# What Ribonuclease T1 Asks of a Small Helical Binder

The target is ribonuclease T1 from Pleosporales, a member of a well-known family of small fungal enzymes that cut RNA. The binder is a 66-residue minibinder. Nothing here was measured in a laboratory: every structure and every effect is a prediction.

Target sequence: MRFFAMTALLGLSVSALPTVENSVVARSASPEAIAEAVAESARLYARGKDIKYASMPSSNAACPATARYGAHTYTDNQIKVAFLGGAGLTAEGKQLGTNAYPHKYNSNQVLPNGCGSETQEFPILFDNDLYTGGSVQEVPDRVLYEAKDKGKNLLIKYCGVIRHGDGRDFVNCP

Starting binder: QSSRRAERAFLRLLRRISRRSPEFRRHFRRYIRSYRQLREFFPNGAAAYQFFLAMARFIERLYLRQ

Folding the sequences together gives this model.
Amino acid sequence: MRFFAMTALLGLSVSALPTVENSVVARSASPEAIAEAVAESARLYARGKDIKYASMPSSNAACPATARYGAHTYTDNQIKVAFLGGAGLTAEGKQLGTNAYPHKYNSNQVLPNGCGSETQEFPILFDNDLYTGGSVQEVPDRVLYEAKDKGKNLLIKYCGVIRHGDGRDFVNCP
Amino acid sequence: QSSRRAERAFLRLLRRISRRSPEFRRHFRRYIRSYRQLREFFPNGAAAYQFFLAMARFIERLYLRQ
């Protein structure tokens, strides 16, 4: 259960060697792209817009096993809680932890609900608990939602659950 | 029903948080309006109860705990 700790250790002592995990982290975003996404999000949402939901989670999400994590199925209710927690923070312009969640999802991967460039990611935990700002080194899974500024409202659309794969890409949790 | 009891407890928590947290108070009405939309998405009282408990703990940890 500590595979992200191994990744962090590789980043500290031996990760001068390029690895698949480093490739995934490098493809996630440059520091400039992250800073721009955070600044844009904060500016657009700092005044706490009302939320309208274009779609909601309505089924379980089954994340496949990877080399580092066993298969795990999130219930519809677990997904709703993580989704609504993240969406509320997006609407407040609030971010948690050193990786500033929720933040923009930066991947070319096609999302299940046709979501695009305004997609946000927020950690989802194995154990019915909610992410409140700790380390994500042992948290492979994210709930995704699109957040579009519609003037008086923030329009939120559920996009699915994803998992960090074995060092290259995210995998969908159908 | 148990979902009505959980709903009332959740609304009381939101009011308590809004009195003690100026940050949350700015968002209080938004949570109330969003909650009304969310009722439509629960198939039964047990699912609604689980959601309200999880959200109550989440909001409490974010706005009242040190």

## The site

The target offers a mixed surface. Tyr53, Met56, Val81 and Leu84 form a greasy patch, with Asn77 and Lys80 at one side. Asp50 and Glu92 bring negative charge, Lys94 positive charge, and Leu130 and Thr132 lie on a loop.

In the starting model, two binder helices cover this surface. The middle helix supplies Glu23, Arg30, Arg33 and Phe41, among others; the last helix supplies Phe51, Phe58, Arg61 and Tyr63. This design is the first reference, and each candidate is judged against the reference of its moment.

## The charged rim and the strand

The first candidate has lysine in place of Glu23 and tyrosine in place of Gln50. Predicted affinity decreases, and the reference stays. Glu23 forms a salt bridge with the target's Lys94, whereas a lysine there would probably repel it. Gln50 has only a marginal contact with Asn77. The new interface is not modelled reliably.

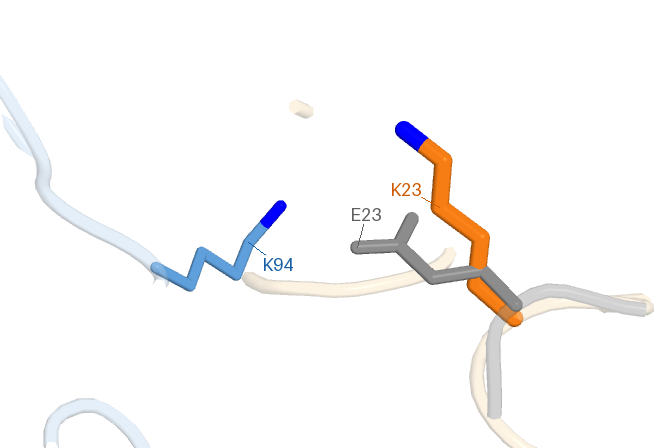
Lysine in place of Glu23 (orange; old side chain gray), laid onto the earlier pose beside the target's Lys94 (blue). Throughout, dashed lines are the polar contacts of just the one model drawn; the description keeps to bonds found in a majority of the models.

Next come phenylalanine in place of Arg33, leucine in place of Gln37 and tyrosine in place of Met55. This candidate is predicted to bind much more weakly and is dropped. Arg33 pairs with the target's Asp50, Gln37 hydrogen-bonds to the backbone of Ile51, and Met55 touches Val81. The first two mutations remove polar groups that serve those contacts, a likely part of the loss, though the new pose is uncertain.

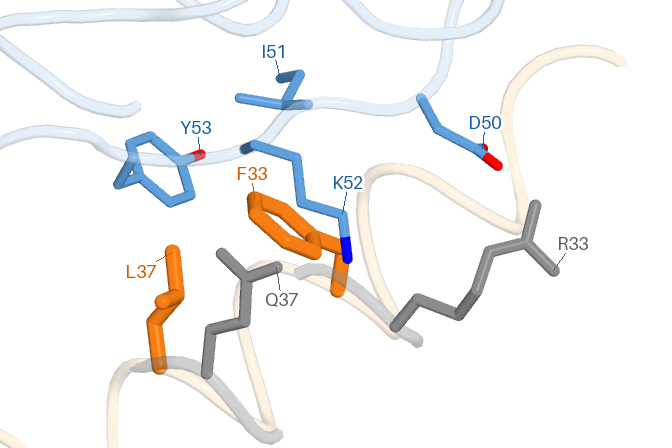
Leucine in place of Gln37 and phenylalanine in place of Arg33, laid onto the earlier pose near the target's Asp50, Ile51, Lys52 and Tyr53.

## Aromatic residues on both helices

Another candidate carries tyrosine in place of Phe41, leucine in place of Phe58 and aspartate in place of Tyr63. The modelled interface deteriorates badly, so the reference is unchanged. Phe41 packs against Met56, Phe58 against Gly85, Leu130 and Thr132, and Tyr63 hydrogen-bonds to Glu92. Aspartate at 63 would put a negative charge near that glutamate, which may contribute.

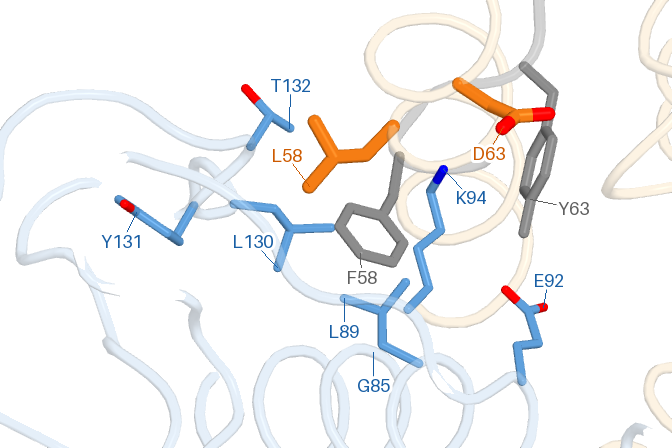
Leucine in place of Phe58 and aspartate in place of Tyr63, laid onto the earlier pose, with Glu92, Lys94, Leu130 and Thr132 among the target residues drawn.

Methionine in place of Glu23, leucine in place of Phe41 and tyrosine in place of Phe58 are then combined. Binding is computed to be far more unfavorable, and none is kept. Methionine cannot form the salt bridge with Lys94, a plausible cost. The effects at 41 and 58 cannot be separated from it.

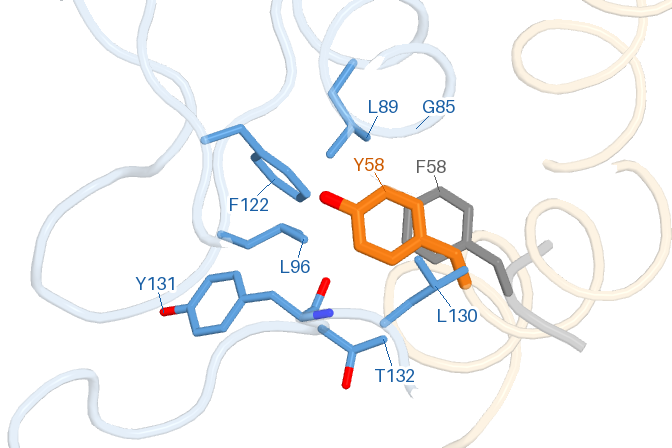
Tyrosine in place of Phe58, laid onto the earlier pose, with the target's Gly85, Leu130 and Thr132 among the residues drawn.

The following candidate places tyrosine at two positions, in place of Arg30 and of Gln50. It is predicted to weaken binding greatly, and the reference holds. Arg30 hydrogen-bonds to the backbone of Lys49 and packs against Ile51. Tyrosine lacks arginine's positive charge on this partly acidic surface, a possible reason, but its own contacts are not resolved with confidence.

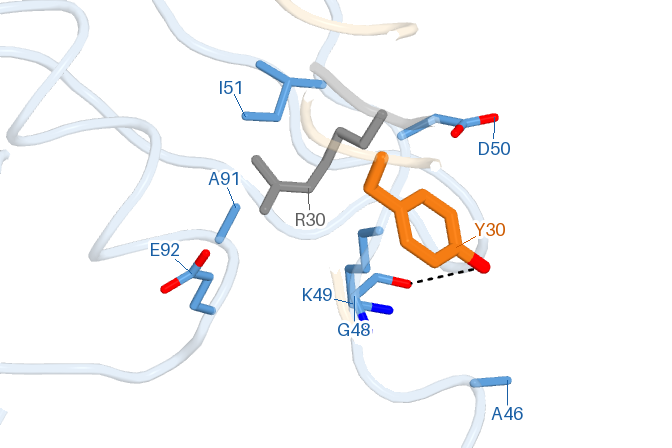
Tyrosine in place of Arg30, with Lys49, Asp50, Ile51 and Glu92 among the target residues drawn.

Now arginine stands in place of Ala47 and lysine in place of Tyr63. Predicted affinity decreases steeply; neither mutation is carried forward. Ala47 only grazes Asn77, while Tyr63 hydrogen-bonds to Glu92. A lysine could in principle attract that glutamate, so charge alone does not explain the result; the lost aromatic ring may matter.

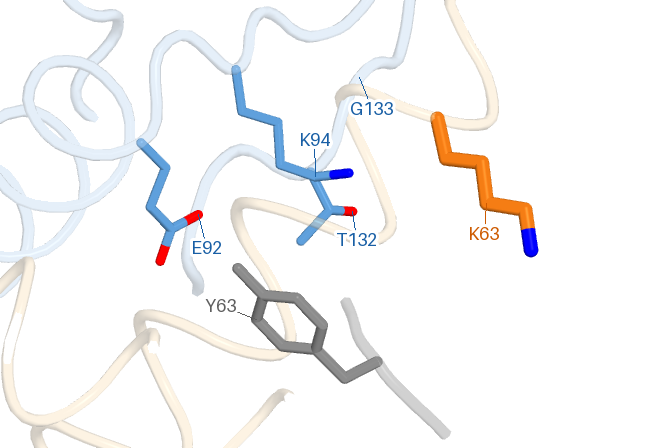
Lysine in place of Tyr63, laid onto the earlier pose near the target's Glu92, Lys94, Thr132 and Gly133.

Methionine in place of Phe41 and alanine in place of Tyr63 make up the next candidate. It is predicted to bind far more weakly, leaving the reference as it was. Alanine removes both the ring and the hydroxyl that Tyr63 offers near Glu92, which probably hurts. Methionine is still hydrophobic, so its share is unclear.

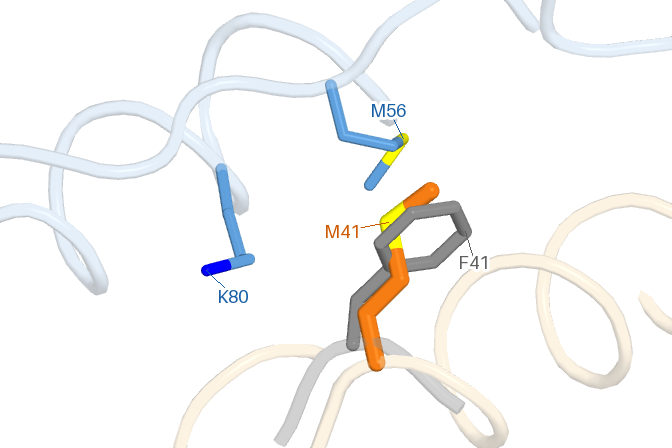
Methionine in place of Phe41, laid onto the earlier pose near the target's Met56 and Lys80.

## Along the last helix

Here aspartate replaces Ala47 and valine replaces Phe51. The modelled interface improves greatly, and this candidate becomes the reference. Asp47 hydrogen-bonds to and packs against Asn77, which alanine hardly touched. Val51 keeps Val81, gains Asn77 and gives up Leu84. A polar partner for Asn77 is a reasonable part of the explanation, but the two mutations are not separated.

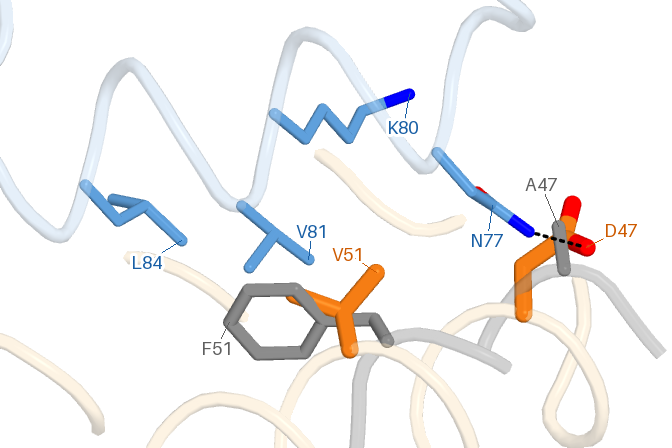
Valine in place of Phe51 and aspartate in place of Ala47, near the target's Asn77, Lys80, Val81 and Leu84.

On that design, leucine goes in place of Phe28 and glycine in place of Phe58. Binding is computed to be more favorable, and both mutations are carried forward. Residue 28 has no steady target contact before or after. Gly58 loses most of the packing on Leu130 and Thr132, yet Arg61 now hydrogen-bonds to the backbone of Leu130. Contacts alone do not explain the gain; relief of crowding by the smaller residue is one possibility.

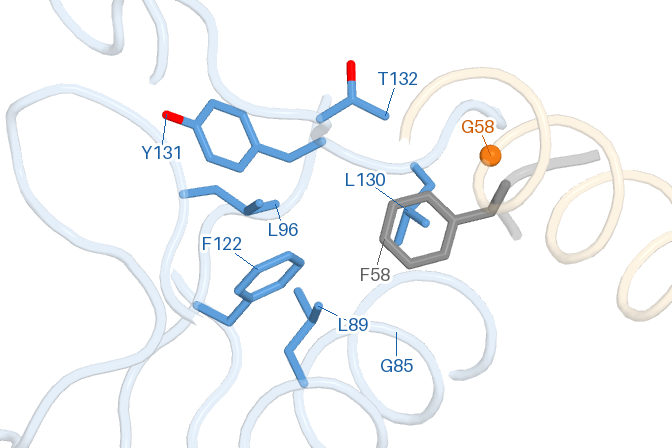
Glycine in place of Phe58, with the target's Gly85, Leu130 and Thr132 among the residues drawn.

Three mutations follow: tyrosine in place of Arg33, alanine in place of Asp47 and serine in place of Ala54. Together they are predicted to weaken binding, so the reference stays. Tyr33 still packs against Asp50 but loses the salt bridge, and Ala47 loses the hydrogen bond to Asn77. Ser54 adds one to the backbone of Asn128, apparently too little to compensate.

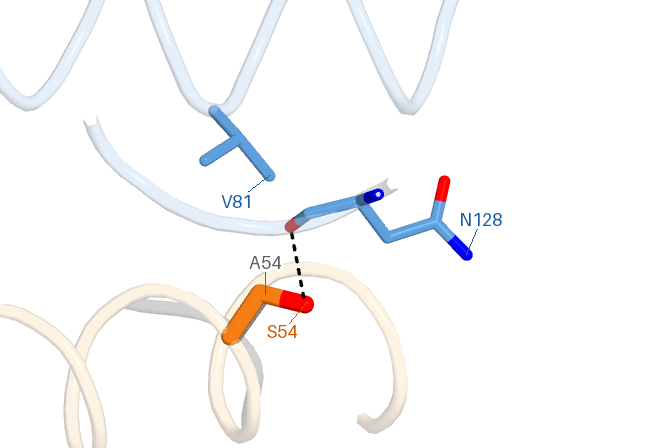
Serine in place of Ala54, near the target's Val81 and Asn128.

With leucine in place of Asp47 and glutamate in place of Tyr63, predicted affinity drops sharply, and the candidate is set aside. Leucine cannot hydrogen-bond to Asn77 through its side chain, and glutamate brings negative charge close to Glu92. Both probably count against it, though no dependable pose shows what replaces the old contacts.

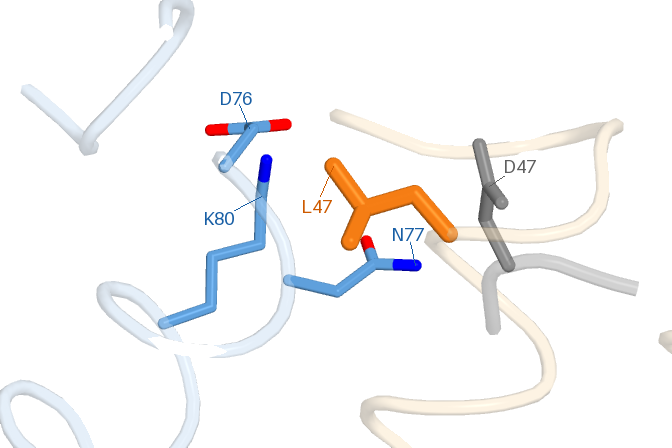
Leucine in place of Asp47, laid onto the earlier pose near the target's Asp76, Asn77 and Lys80.

## The middle helix over the strand

Proline in place of Arg33 and methionine in place of Phe42 are tested together. The modelled interface becomes much worse, and the reference is retained. Met42 still packs against Lys80, but Pro33 has no steady contact where Arg33 paired with Asp50. Proline also tends to disrupt helices, a likely contributor, and Arg30 loses several contacts.

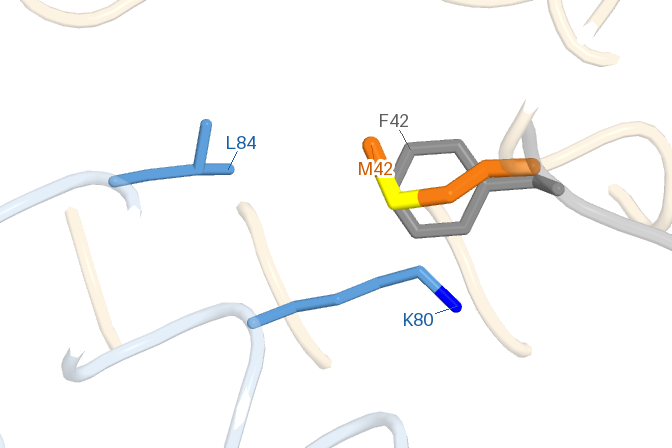
Methionine in place of Phe42, with the old binder laid onto the new pose near the target's Lys80 and Leu84.

Alanine in place of His27 and lysine in place of Arg61 leave predicted affinity about the same, and the reference is kept. Ala27 still touches Glu92 but not the target's Arg47. Lys61 keeps Thr132 and loses the hydrogen bond to the backbone of Leu130. Elsewhere, contacts are both gained and lost, which fits a near-neutral result.

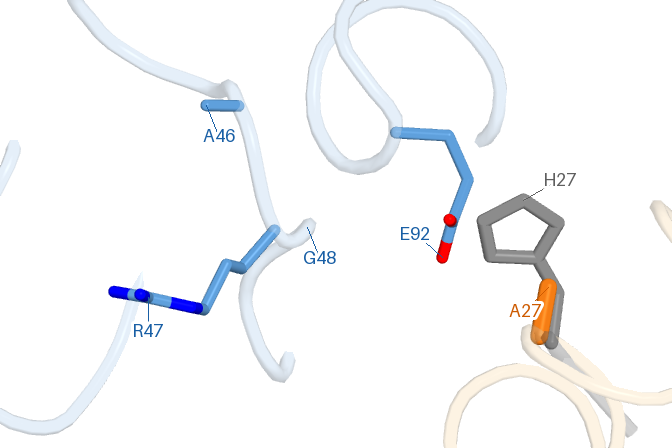
Alanine in place of His27, near the target's Ala46, Arg47, Gly48 and Glu92.

Lysine in place of Arg30, proline in place of Arg61 and isoleucine in place of Leu62 form another trio. It is predicted to bind far more weakly and goes no further. Lys30 keeps Gly48 and Lys49 but loses Asp50, Ala91 and the salt bridge with Glu92. Pro61 barely reaches Thr132. Ile62 actually gains contact with Lys94, so the losses at 30 and 61 look more telling.

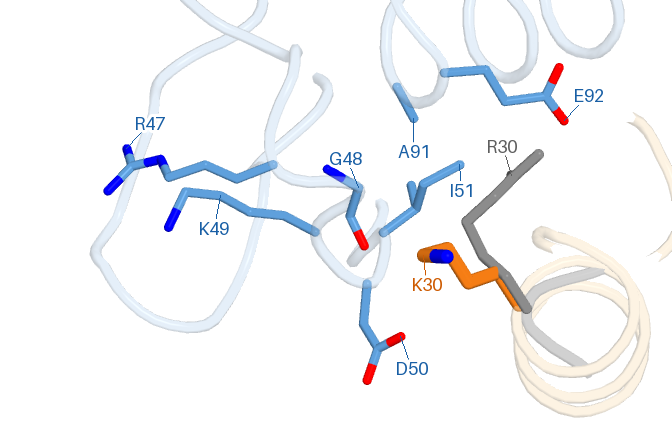
Lysine in place of Arg30, with Lys49, Asp50, Ala91 and Glu92 among the target residues drawn.

Then phenylalanine replaces Tyr31, glutamate replaces Arg33 and lysine replaces Phe41. Binding is computed to be much less favorable, and the reference remains. Phe31 lacks the hydroxyl and loses the hydrogen bond to Glu92; Glu33 would repel Asp50 rather than pair with it. Lys41 trades Met56 for Tyr53. The whole pose shifts, so no single cause stands out.

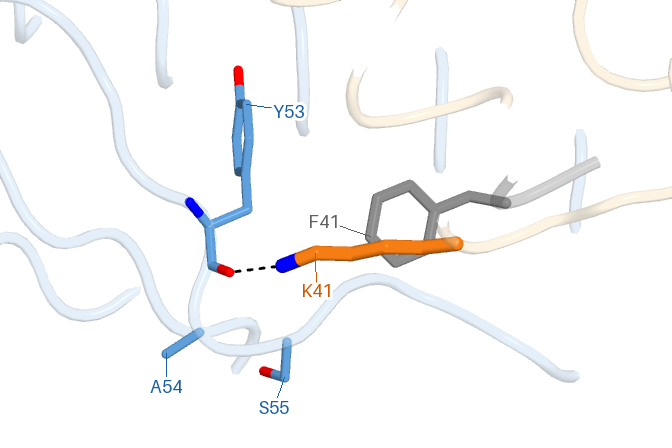
Lysine in place of Phe41, with the old binder laid onto the new pose near the target's Tyr53, Ala54 and Ser55.

Tryptophan in place of both Arg30 and Met55, with threonine in place of Gly58, gives the next candidate. It is predicted to weaken binding severely, and all three mutations are dropped. Tryptophan cannot replace Arg30's salt bridge with Glu92, a probable cost. The new interface is too uncertain to judge the bulk added at 55 and 58.

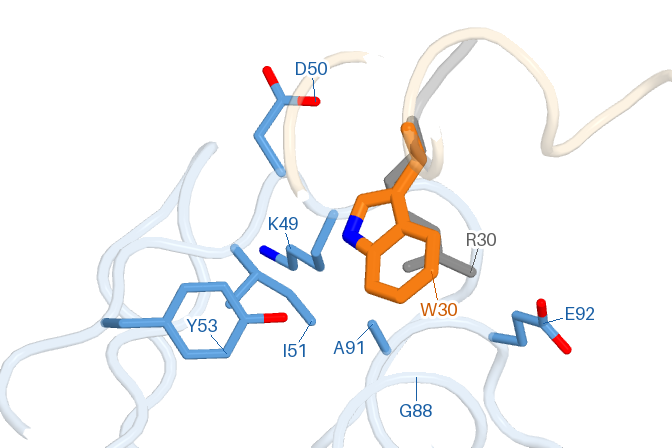
Tryptophan in place of Arg30, with Lys49, Asp50, Ala91 and Glu92 among the target residues drawn.

## The patch around Glu92 and Lys94

The next candidate has alanine in place of His27, valine in place of Leu38 and isoleucine in place of Leu62. It is predicted to bind more tightly and becomes the new reference. Val38 keeps Tyr53, Met56 and Leu84, while Ile62 adds Leu89 and Lys94 to Leu96 and Thr132. That broader hydrophobic contact may help, but the three mutations share the credit.

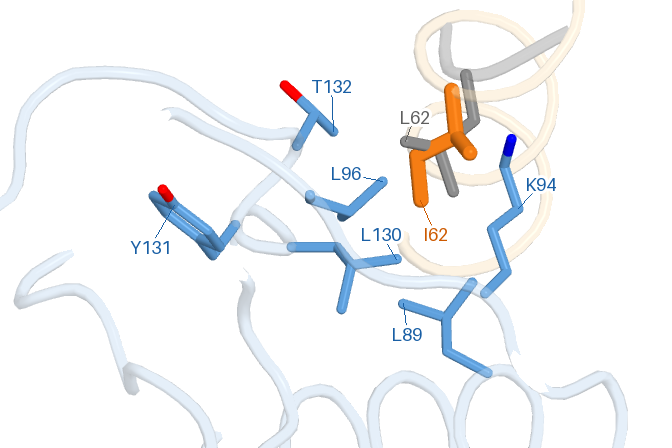
Isoleucine in place of Leu62, with Leu89, Lys94, Leu96 and Thr132 among the target residues drawn.

Finally, threonine in place of Ala54 joins phenylalanine in place of Tyr63. Predicted affinity is essentially unchanged, so the reference stands. Thr54 keeps Val81 and adds Asp129; Phe63 still packs against Lys94. In this reference Tyr63 makes no hydrogen bond to Glu92, so losing its hydroxyl plausibly costs little.

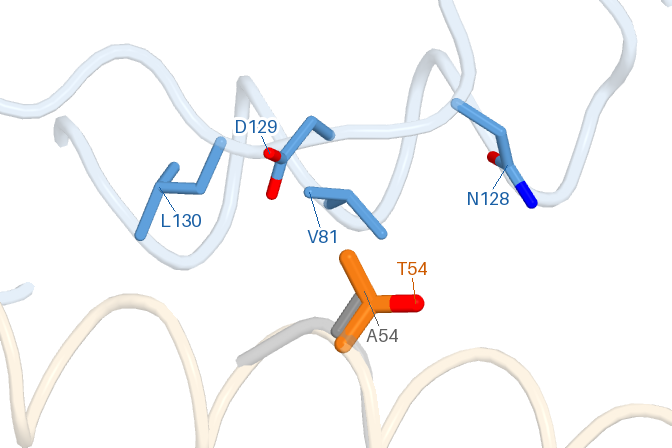
Threonine in place of Ala54, near the target's Val81, Asn128, Asp129 and Leu130.

The overall best is therefore the design with alanine at 27, leucine at 28, valine at 38, aspartate at 47, valine at 51, glycine at 58 and isoleucine at 62. It is predicted to bind far more tightly than the start.

Final binder: QSSRRAERAFLRLLRRISRRSPEFRRALRRYIRSYRQVREFFPNGADAYQVFLAMARGIERIYLRQ

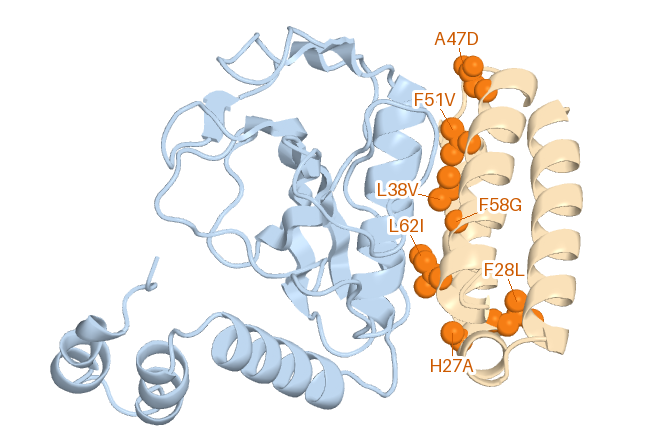
The whole final complex, with the target pale blue, the binder pale orange and the side chains that differ from the start shown as orange spheres.

## What this target wants from a binder

Every candidate combined mutations, so these lessons are what the predictions favor, not isolated effects.

Match the charges. The predictions favor an acid at 23 facing Lys94, and arginines at 30 and 33 facing Glu92 and Asp50. No replacement tried at these three positions was carried forward.

Give Asn77 a polar partner. Aspartate at 47 appears in the improved designs, while candidates with arginine, alanine or leucine there fared worse than their references.

Keep the greasy contacts, but fit them. Phenylalanine at 41 outlasted tyrosine, leucine, methionine and lysine. Valine at 38 and 51 and isoleucine at 62 suit the hydrophobic patch in the best design. Position 58 accepts glycine, even with little contact of its own.

At 63, favor an aromatic ring: phenylalanine came out about even with tyrosine, whereas candidates with acids, lysine or alanine fell far behind. Avoid proline at 33 and 61, and be wary of large aromatic residues at 30 and 55.